# A nanobody against a YokU family protein

A tryptophan in a loop near the N terminus marked this site on a YokU family protein from Peribacillus deserti. Beside it lay strands that mixed hydrophobic and acidic side chains. All structures and changes in binding described here were predicted by a computational model, not measured.

The target sequence: MNAECVWCNEGGVIVINDDVYWELPDSSRAIEITETPSLFCGGCSAVYLEAKLAAEIENQLFLIDRKQLGSSISFSQLMALPKLLKKNYFSF

The starting nanobody: QVQLQESGGGLVQAGGSLRLSCAASGSTFSGYAMGWYRQAPGKEREFVATILSGGITDYADSVKGRFTISRDNAKNTVYLQMNSLKPEDTAVYYCAVSAYRYFVSRGGFKYWGQGTQVTVSS

Predicted starting complex, target first:
């Protein structure tokens, strides 16, 4: 039931854009990801990311060159960053 | 299941200090954001401070320099050290824990405590 709130299981959620703070995989710092598609439940006031989207963001943060990140980046800009190539990830 | 128990509230003179504690039980939250919110009579609940699992903190402008959030992951506990208290800090203070490894700015905290009263007299 993808349209129902996962916190309260009552009513549907709507998509809003919101800012998300995310700790980098190495825990060295957090970045702000602006304009992130988020789910809002008017019934219980939950705000959270769809599970698939959260997994995509986590994978992107793991695979990009994090030196390209400042303290803040938009969701669209983050997801547009090139992932590290397999060749760049493993030295030969 | 998950329970948050706050302590450390009370009555204090302006300029004084209090330390709030919030112990979480029913799960381990070492990997999650934890935070503090407050609600004064007749006002909406407002953000005070948050701390990420790696220790990175953020504060509301109204409390920067006066309040310090910290956590002890071994004790599954978050703290709020409140210094230089002012009458406008009077509120019920709520502990919150995120269900996720990220924190949404409009309040993505799933678990909340019952609140502890802080009253600052002039």
């Amino acid at each position: 039931m993808n349209a129902e709130c996962v916190w309260c299981n009552e009513g549907g959620v709507i998509v809003i854009n919101d800012d998300v703070y995310w700790e980098l995989p190495d825990s060295s710092r957090a970045i702000e990801i602006t304009e992130t598609p988020s789910l809002f439940c008017g019934g219980c006031s939950a705000v959270y990311l769809e599970a698939k989207l959260a997994a995509e963001i986590e994978n992107q943060l793991f695979l990009i060159d994090r030196k390209q990140l400042g303290s803040s980046i938009s969701f669209s800009q983050l997801m547009a960053l090139p992932k590290l190539l397999k060749k760049n990830y493993f030295s030969f | 299941q998950v329970q948050l128990q706050e302590s450390g509230g009370g009555l204090v003179q302006a300029g004084g200090s209090l330390r709030l504690s919030c112990a979480a039980s029913g799960s381990t939250f070492s990997g999650y954001a934890m935070g503090w919110y407050r609600q004064a009579p007749g006002k909406e609940r407002e953000f005070v401070a948050t701390i990420l699992s790696g220790g990175i903190t953020d504060y509301a402008d109204s409390v920067k320099g006066r309040f310090t959030i910290s956590r002890d992951n071994a004790k599954n506990t978050v703290y709020l050290q409140m210094n230089s208290l002012k009458p406008e800090d009077t509120a019920v203070y709520y502990c919150a824990v995120s269900a996720y490894r990220y924190f949404v700015s409009r309040g993505g905290f799933k678990y909340w405590g019952q609140g502890t009263q802080v009253t600052v007299s002039s």

Numbering runs sequentially along each chain, without an antibody scheme. The binder's CDR3 reached that tryptophan, Trp7, and paired its backbone with the target strand at Asp19 and Tyr21, while CDR2 met the target's Glu23 and Arg29. Each variant was built on and compared with the baseline, the best design up to that point.

## G55L

The binder's Gly55, in CDR2, only grazed the target's Glu23. Leucine there was predicted to weaken binding and was not kept. The model could not place the variant reliably, leaving no contacts to explain the loss.

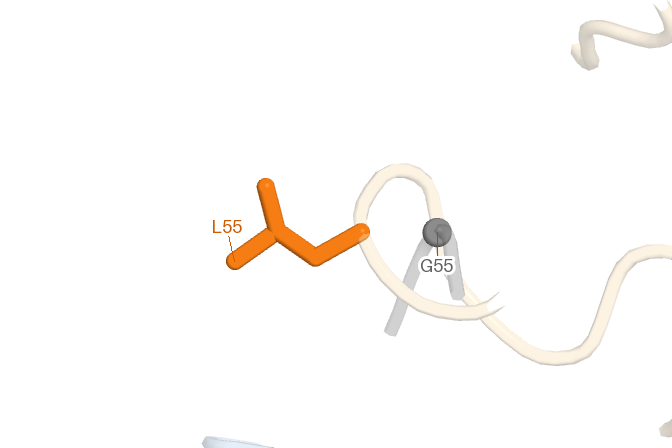
G55L is laid onto the earlier design's pose with no target residue near enough to draw; close-ups show old side chains gray, new ones orange and target residues blue. Only one of the repeated predictions is pictured each time, with dashes for its possible hydrogen bonds; the text counts only contacts that most of the models share.

## Y100S and Y102R

In CDR3, Tyr100 hydrogen-bonded to the target's Trp7 and packed against Trp7 and Tyr48. Tyr102 lay against the target's Val20, Trp22 and Leu49, bonding to the Leu49 backbone. The variant was predicted to bind worse and was dropped. Its pose was uncertain, plausibly because a small polar residue and a charged one replaced rings on hydrophobic surface.

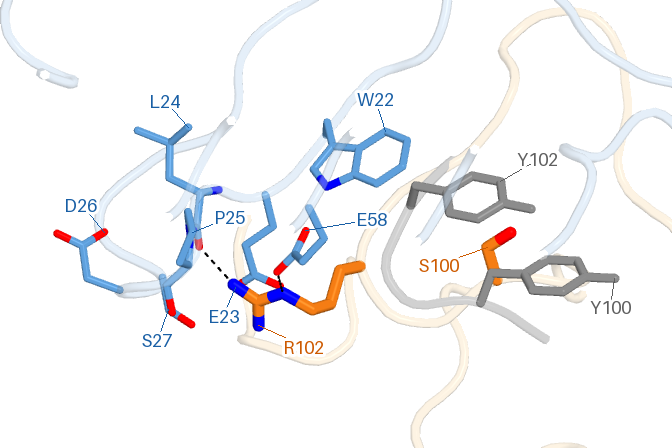
Y100S and Y102R are shown with the target's Trp22 to Ser27 and Glu58.

## G108V

Gly108 of CDR3 brushed the target's Trp7 and Val47. Valine was predicted to diminish binding, so glycine stayed. No dependable pose emerged; a branched side chain may have crowded or distorted the loop.

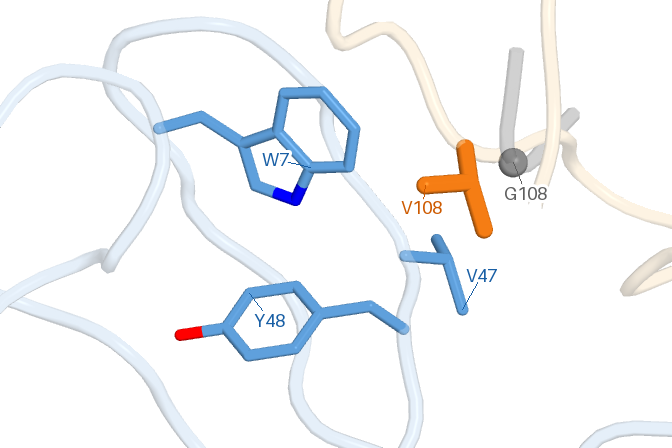
G108V is shown with the target's Trp7, Val47 and Tyr48.

## Y100W

This substitution enlarged the binder's ring against the target's Trp7 and Tyr48. Predicted binding weakened, and the baseline stood. The complex was too uncertain to read, but aromatic character alone seemed insufficient: tyrosine's shape or hydroxyl may have mattered.

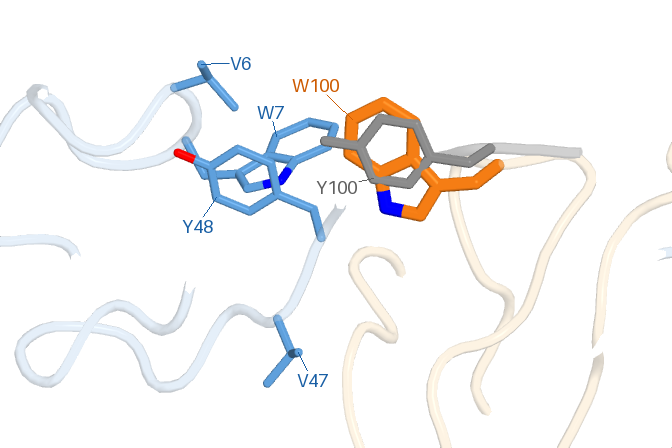
Y100W is shown with the target's Val6, Trp7, Val47 and Tyr48.

## G55E and R106L

The binder's Gly55 sat at the fringe of the target's Glu23, while Arg106 in CDR3 rested on the target's Asp18 and bonded to it through the backbone. The pair was predicted to bind worse and was discarded. There was no trustworthy pose, though adding an acid and removing a base could each be costly beside acidic target residues.

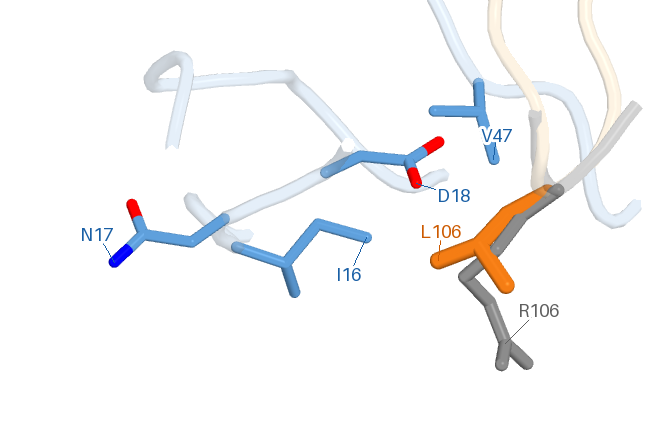
R106L is shown with the target's Ile16, Asn17, Asp18 and Val47.

## L52F and F103I

Leu52 in CDR2 made only glancing contact with the target's Glu23 and Ala30. Phe103 in CDR3 paired backbones with the target's Tyr21 and packed against it. Together the substitutions were predicted to strengthen binding, and both entered the baseline.

Phe52 spread across the target's Tyr21, Trp22, Glu23 and Ala30, while Ile103 kept its predecessor's contacts. The binder's Ile56 also gained a backbone hydrogen bond to Glu23 and contact with Ser28. The new ring probably filled underused space, although neither substitution was tested alone.

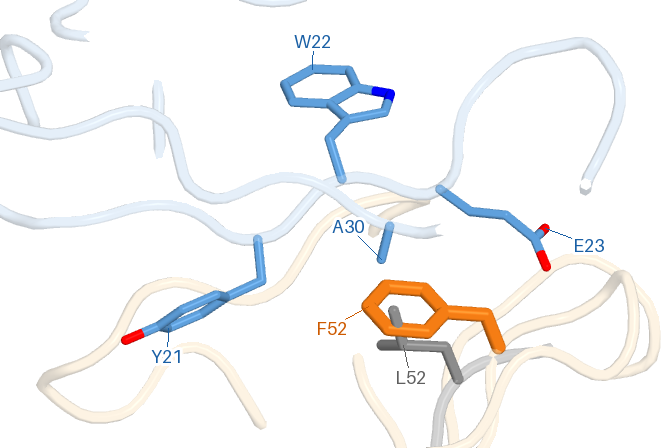
L52F is shown with the target's Tyr21, Trp22, Glu23 and Ala30.

## I56N and K110F

Ile56 in CDR2 covered the target's Glu23 and Ser27 to Ala30, with a backbone bond to Glu23. Lys110 in CDR3 leaned on the target's Trp7. This variant was predicted to diminish binding and was set aside. Asn56 bonded to Glu23 and the Ser27 backbone but packed only against Arg29, and Phe110 scarcely reached Trp7. Lost packing at either position could have been responsible.

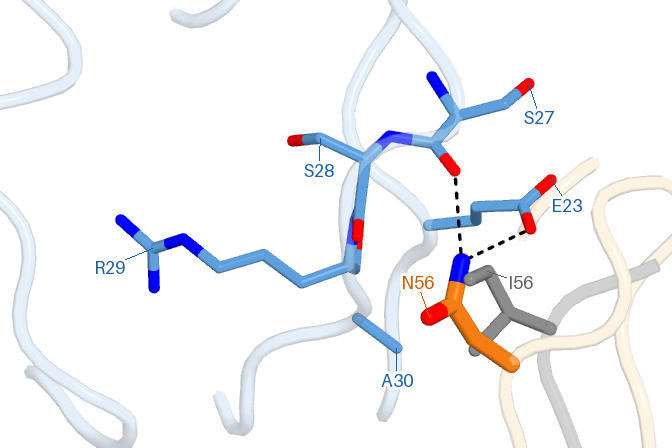
I56N is shown with the target's Glu23 and Ser27 to Ala30.

## I103F and V104I

The binder's Ile103 paired with and rested on the target's Tyr21, and Val104 packed against the target's Asp18 and Val47. The model predicted worse binding, leaving the baseline unchanged. Phe103 preserved the Tyr21 contacts and Ile104 added Tyr48, so the contacts did not account for the decline.

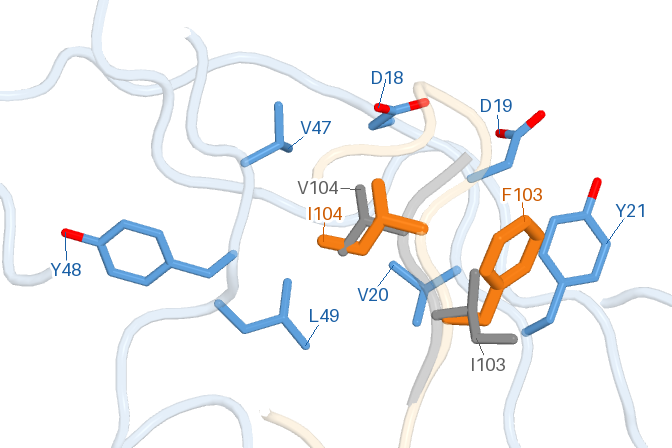
I103F and V104I are shown with the target's Asp18 to Tyr21 and Val47 to Leu49.

## A33P and R101E

Ala33 in CDR1 had no persistent contact with the target, whereas Arg101 in CDR3 formed a salt bridge with Glu58, on a target helix. The variant was predicted to bind better, and both substitutions were carried forward.

Pro33 made no lasting contact either, and Glu101 put a negative charge near Glu58, which would ordinarily be unfavorable. The contacts did not explain the gain. Proline may have stiffened the binder, but its effect was not isolated.

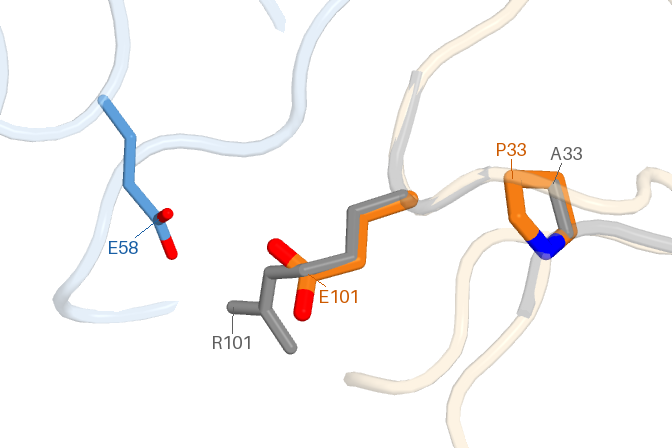
A33P and R101E are shown with the target's Glu58.

## Y102G and V104I

The binder's Tyr102 covered the target's Val20, Trp22 and Leu49 and bonded to the Leu49 backbone; Val104 touched Asp18 and Val47. Predicted binding weakened sharply, and neither substitution was kept. The model found no convincing pose. Removing the whole tyrosine side chain seemed a likelier cause than adding one carbon at 104.

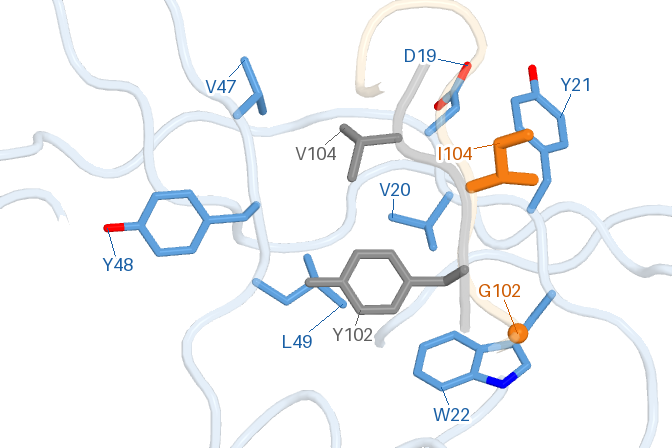
Y102G and V104I are laid onto the earlier design's pose, with the target's Asp19 to Trp22 and Val47 to Leu49.

## Y100K and K110F

The binder's Tyr100 and Lys110 both packed against the target's Trp7, with Tyr100 also bonding to it and touching Tyr48. The pair was predicted to weaken binding and was rejected. Phe110 stayed against Trp7, but Lys100 hardly met it, suggesting that a flexible chain could not stand in for the ring. The binder's Ser105 also traded packing on Asp19 for a hydrogen bond to Asp18.

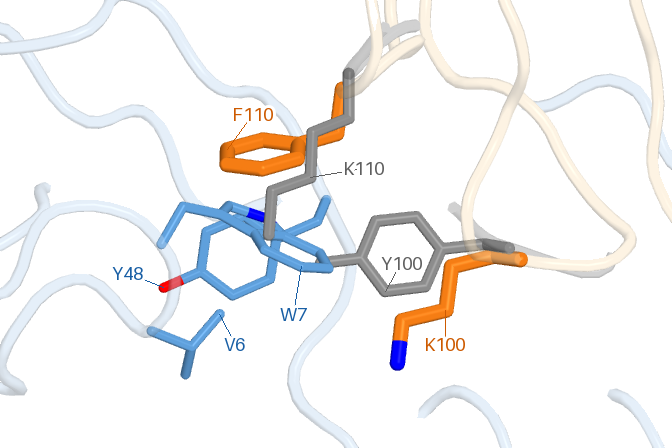
Y100K and K110F are shown with the target's Val6, Trp7 and Tyr48.

## S105N

Ser105 in CDR3 paired backbones with the target's Asp19 and packed against it. Asparagine left predicted binding essentially unchanged, and serine stayed. Asn105 kept the pairing and both bonded to and packed against Asp18, but the binder's Arg106 lost its packing there. The gains and losses may have cancelled.

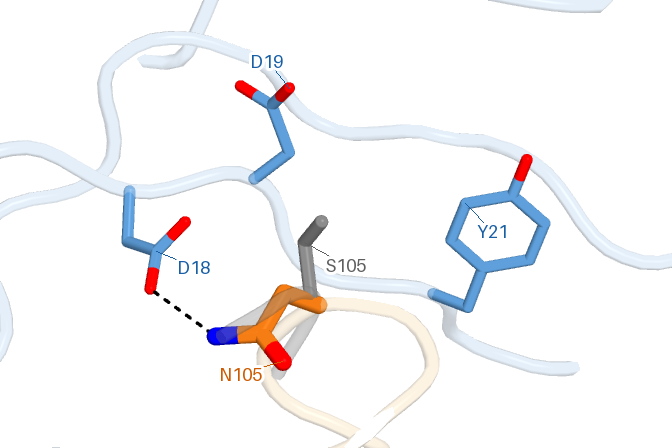
S105N is shown with the target's Asp18, Asp19 and Tyr21.

## I103F and V104I with Pro33 and Glu101

The binder's Ile103 still met the target's Tyr21, and Val104 still met Asp18 and Val47. On this baseline the pair was predicted to bind about equally well and was not adopted. Phe103 held the same contacts, while Ile104 additionally reached Val20, Tyr48 and Leu49. Broader contact again brought no predicted benefit.

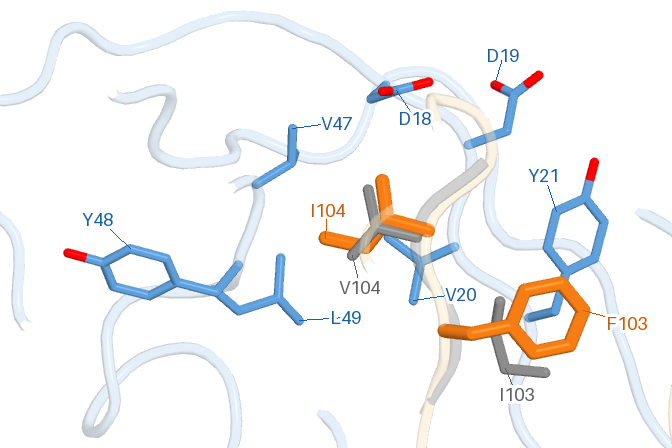
I103F and V104I are shown with the target's Asp18 to Tyr21 and Val47 to Leu49.

## K110F

Here the binder's Lys110, which lay against the target's Trp7, was replaced alone. The substitution was predicted to diminish binding greatly, so lysine remained. The pose became unreliable. Lysine's flexibility or charge may have suited the tryptophan better than a rigid ring, and this substitution may have contributed to the losses in both earlier variants containing it.

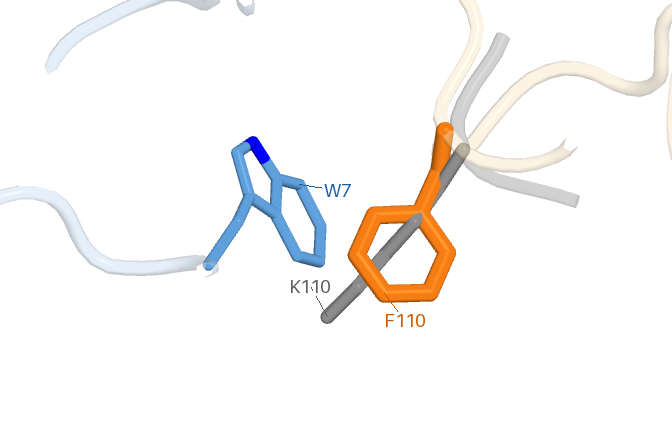
K110F is shown with the target's Trp7.

## G55Y and I56S

By now the binder's Gly55 and Ile56 both made backbone hydrogen bonds to the target's Glu23, and Ile56 packed against Glu23 and Ser27 to Ala30. The substitutions were predicted to boost binding and became part of the baseline.

Both backbone bonds survived. Ser56 added hydrogen bonds to Glu23 and the backbones of Ser27 and Arg29, while still packing against Glu23 and Arg29. A small hydroxyl plausibly suited this polar loop, though the credit belonged to the pair. Tyr55 added no contact, but showed that glycine was dispensable in this setting.

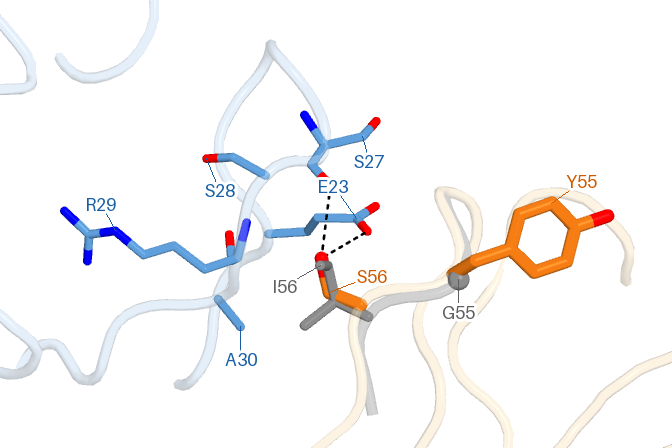
I56S and G55Y are shown with the target's Glu23 and Ser27 to Ala30.

## F52K

The binder's Phe52 lay across the target's Tyr21, Trp22, Glu23 and Ala30. With lysine, the design was predicted to bind far worse, and phenylalanine was retained. Lys52 packed only against Glu23, and the binder's Tyr55 and Ser56 lost their backbone bonds to that residue. New contacts from the binder's Ser53 and Ser105 did not compensate. The ring apparently both covered the strand and held CDR2 in position.

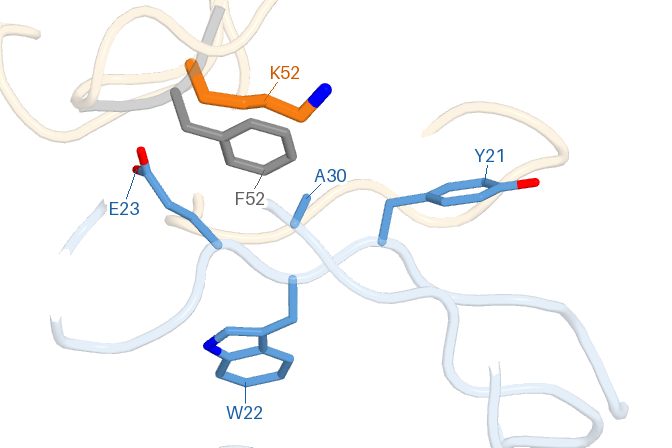
F52K is shown with the target's Tyr21, Trp22, Glu23 and Ala30.

## Y102G and V104I with Tyr55 and Ser56

The binder's Tyr102 still lay on the target's Val20, Trp22 and Leu49, and Val104 on Asp18 and Val47. The pair was again predicted to weaken binding severely and was discarded. No secure pose was found, suggesting that the revised CDR2 could not make up for the missing tyrosine.

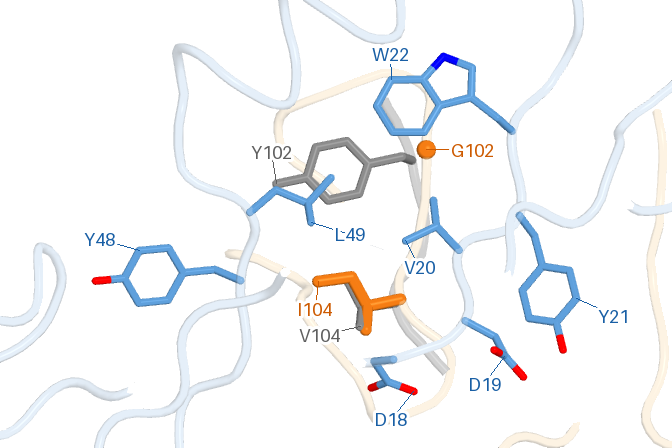
Y102G and V104I are shown with the target's Asp18 to Trp22, Tyr48 and Leu49.

## G107S

Gly107 in CDR3 skimmed the target's Trp7, Ser45 and Val47. Serine was predicted to strengthen binding and was kept. It made no consistent contact itself, but the binder's Val104 gained packing against Val20, Tyr48 and Leu49, while Ile103 and Ser105 lost theirs against Tyr21 and Asp19, respectively. The effect was probably indirect, through the shape of the loop.

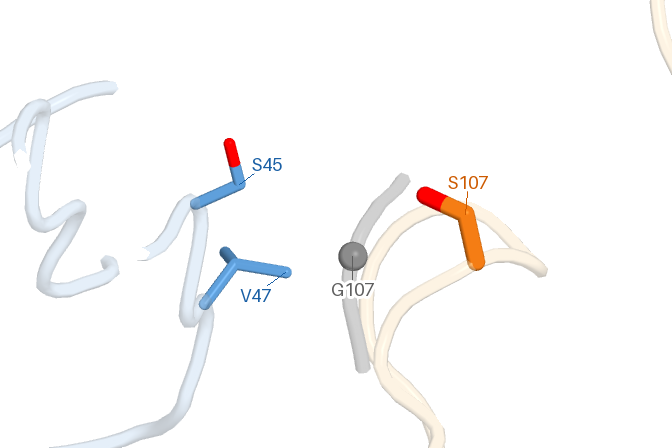
G107S is shown with the target's Ser45 and Val47.

## Y100I and F109V

In CDR3, Tyr100 engaged the target's Trp7 and Tyr48, and Phe109 lightly touched Trp7. Predicted binding fell steeply, and the baseline held. Ile100 retained only Tyr48, and Val109 had no stable contact. The binder's Ala99 met Trp7 and Ser105 bonded to Asp18, but these were probably poor replacements for the lost rings.

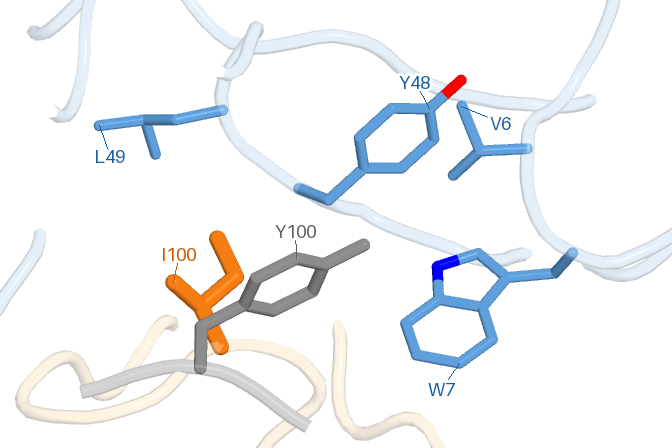
Y100I is shown with the target's Val6, Trp7, Tyr48 and Leu49.

## The final design

The best design carried A33P, L52F, G55Y, I56S, R101E, F103I and G107S. It was predicted to bind far better than the starting nanobody, with a confidently modelled interface.

Its sequence: QVQLQESGGGLVQAGGSLRLSCAASGSTFSGYPMGWYRQAPGKEREFVATIFSGYSTDYADSVKGRFTISRDNAKNTVYLQMNSLKPEDTAVYYCAVSAYEYIVSRSGFKYWGQGTQVTVSS

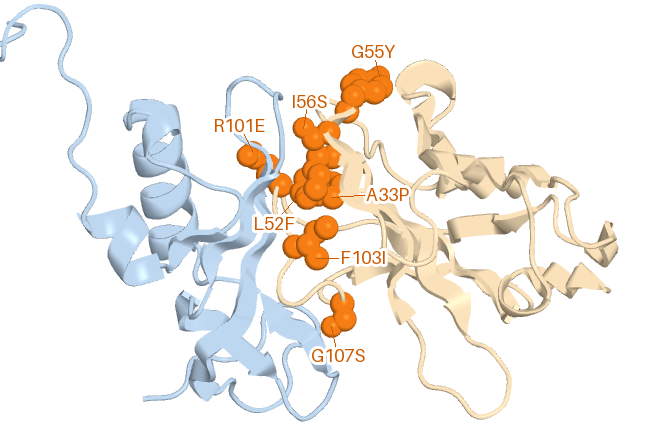
The final complex shows the target pale blue, the binder pale orange and side chains that differ from the start as orange spheres.

## What this target wants

The predictions favored three aromatic anchors on the binder: Phe52 over the target's Tyr21 to Glu23 and Ala30, Tyr100 against Trp7 and Tyr48, and Tyr102 against Val20, Trp22 and Leu49. Every variant that replaced one was predicted to bind worse, even with tryptophan at 100.

Around these, they favored backbone pairing from binder positions 103 and 105 to the target's Tyr21 and Asp19, a compact hydrophobic valine at 104, and backbone bonds from 54 to 56 converging on Glu23. Ser56, introduced with Tyr55, suited the neighboring polar loop. Ser107 was preferred to glycine, while Pro33 and Glu101 helped as a pair for reasons the contacts left open.

The predictions argued against charged or small replacements for the anchors, leucine at 55 in the starting loop, valine at 108, and phenylalanine in place of the lysine at 110 that met the target's Trp7.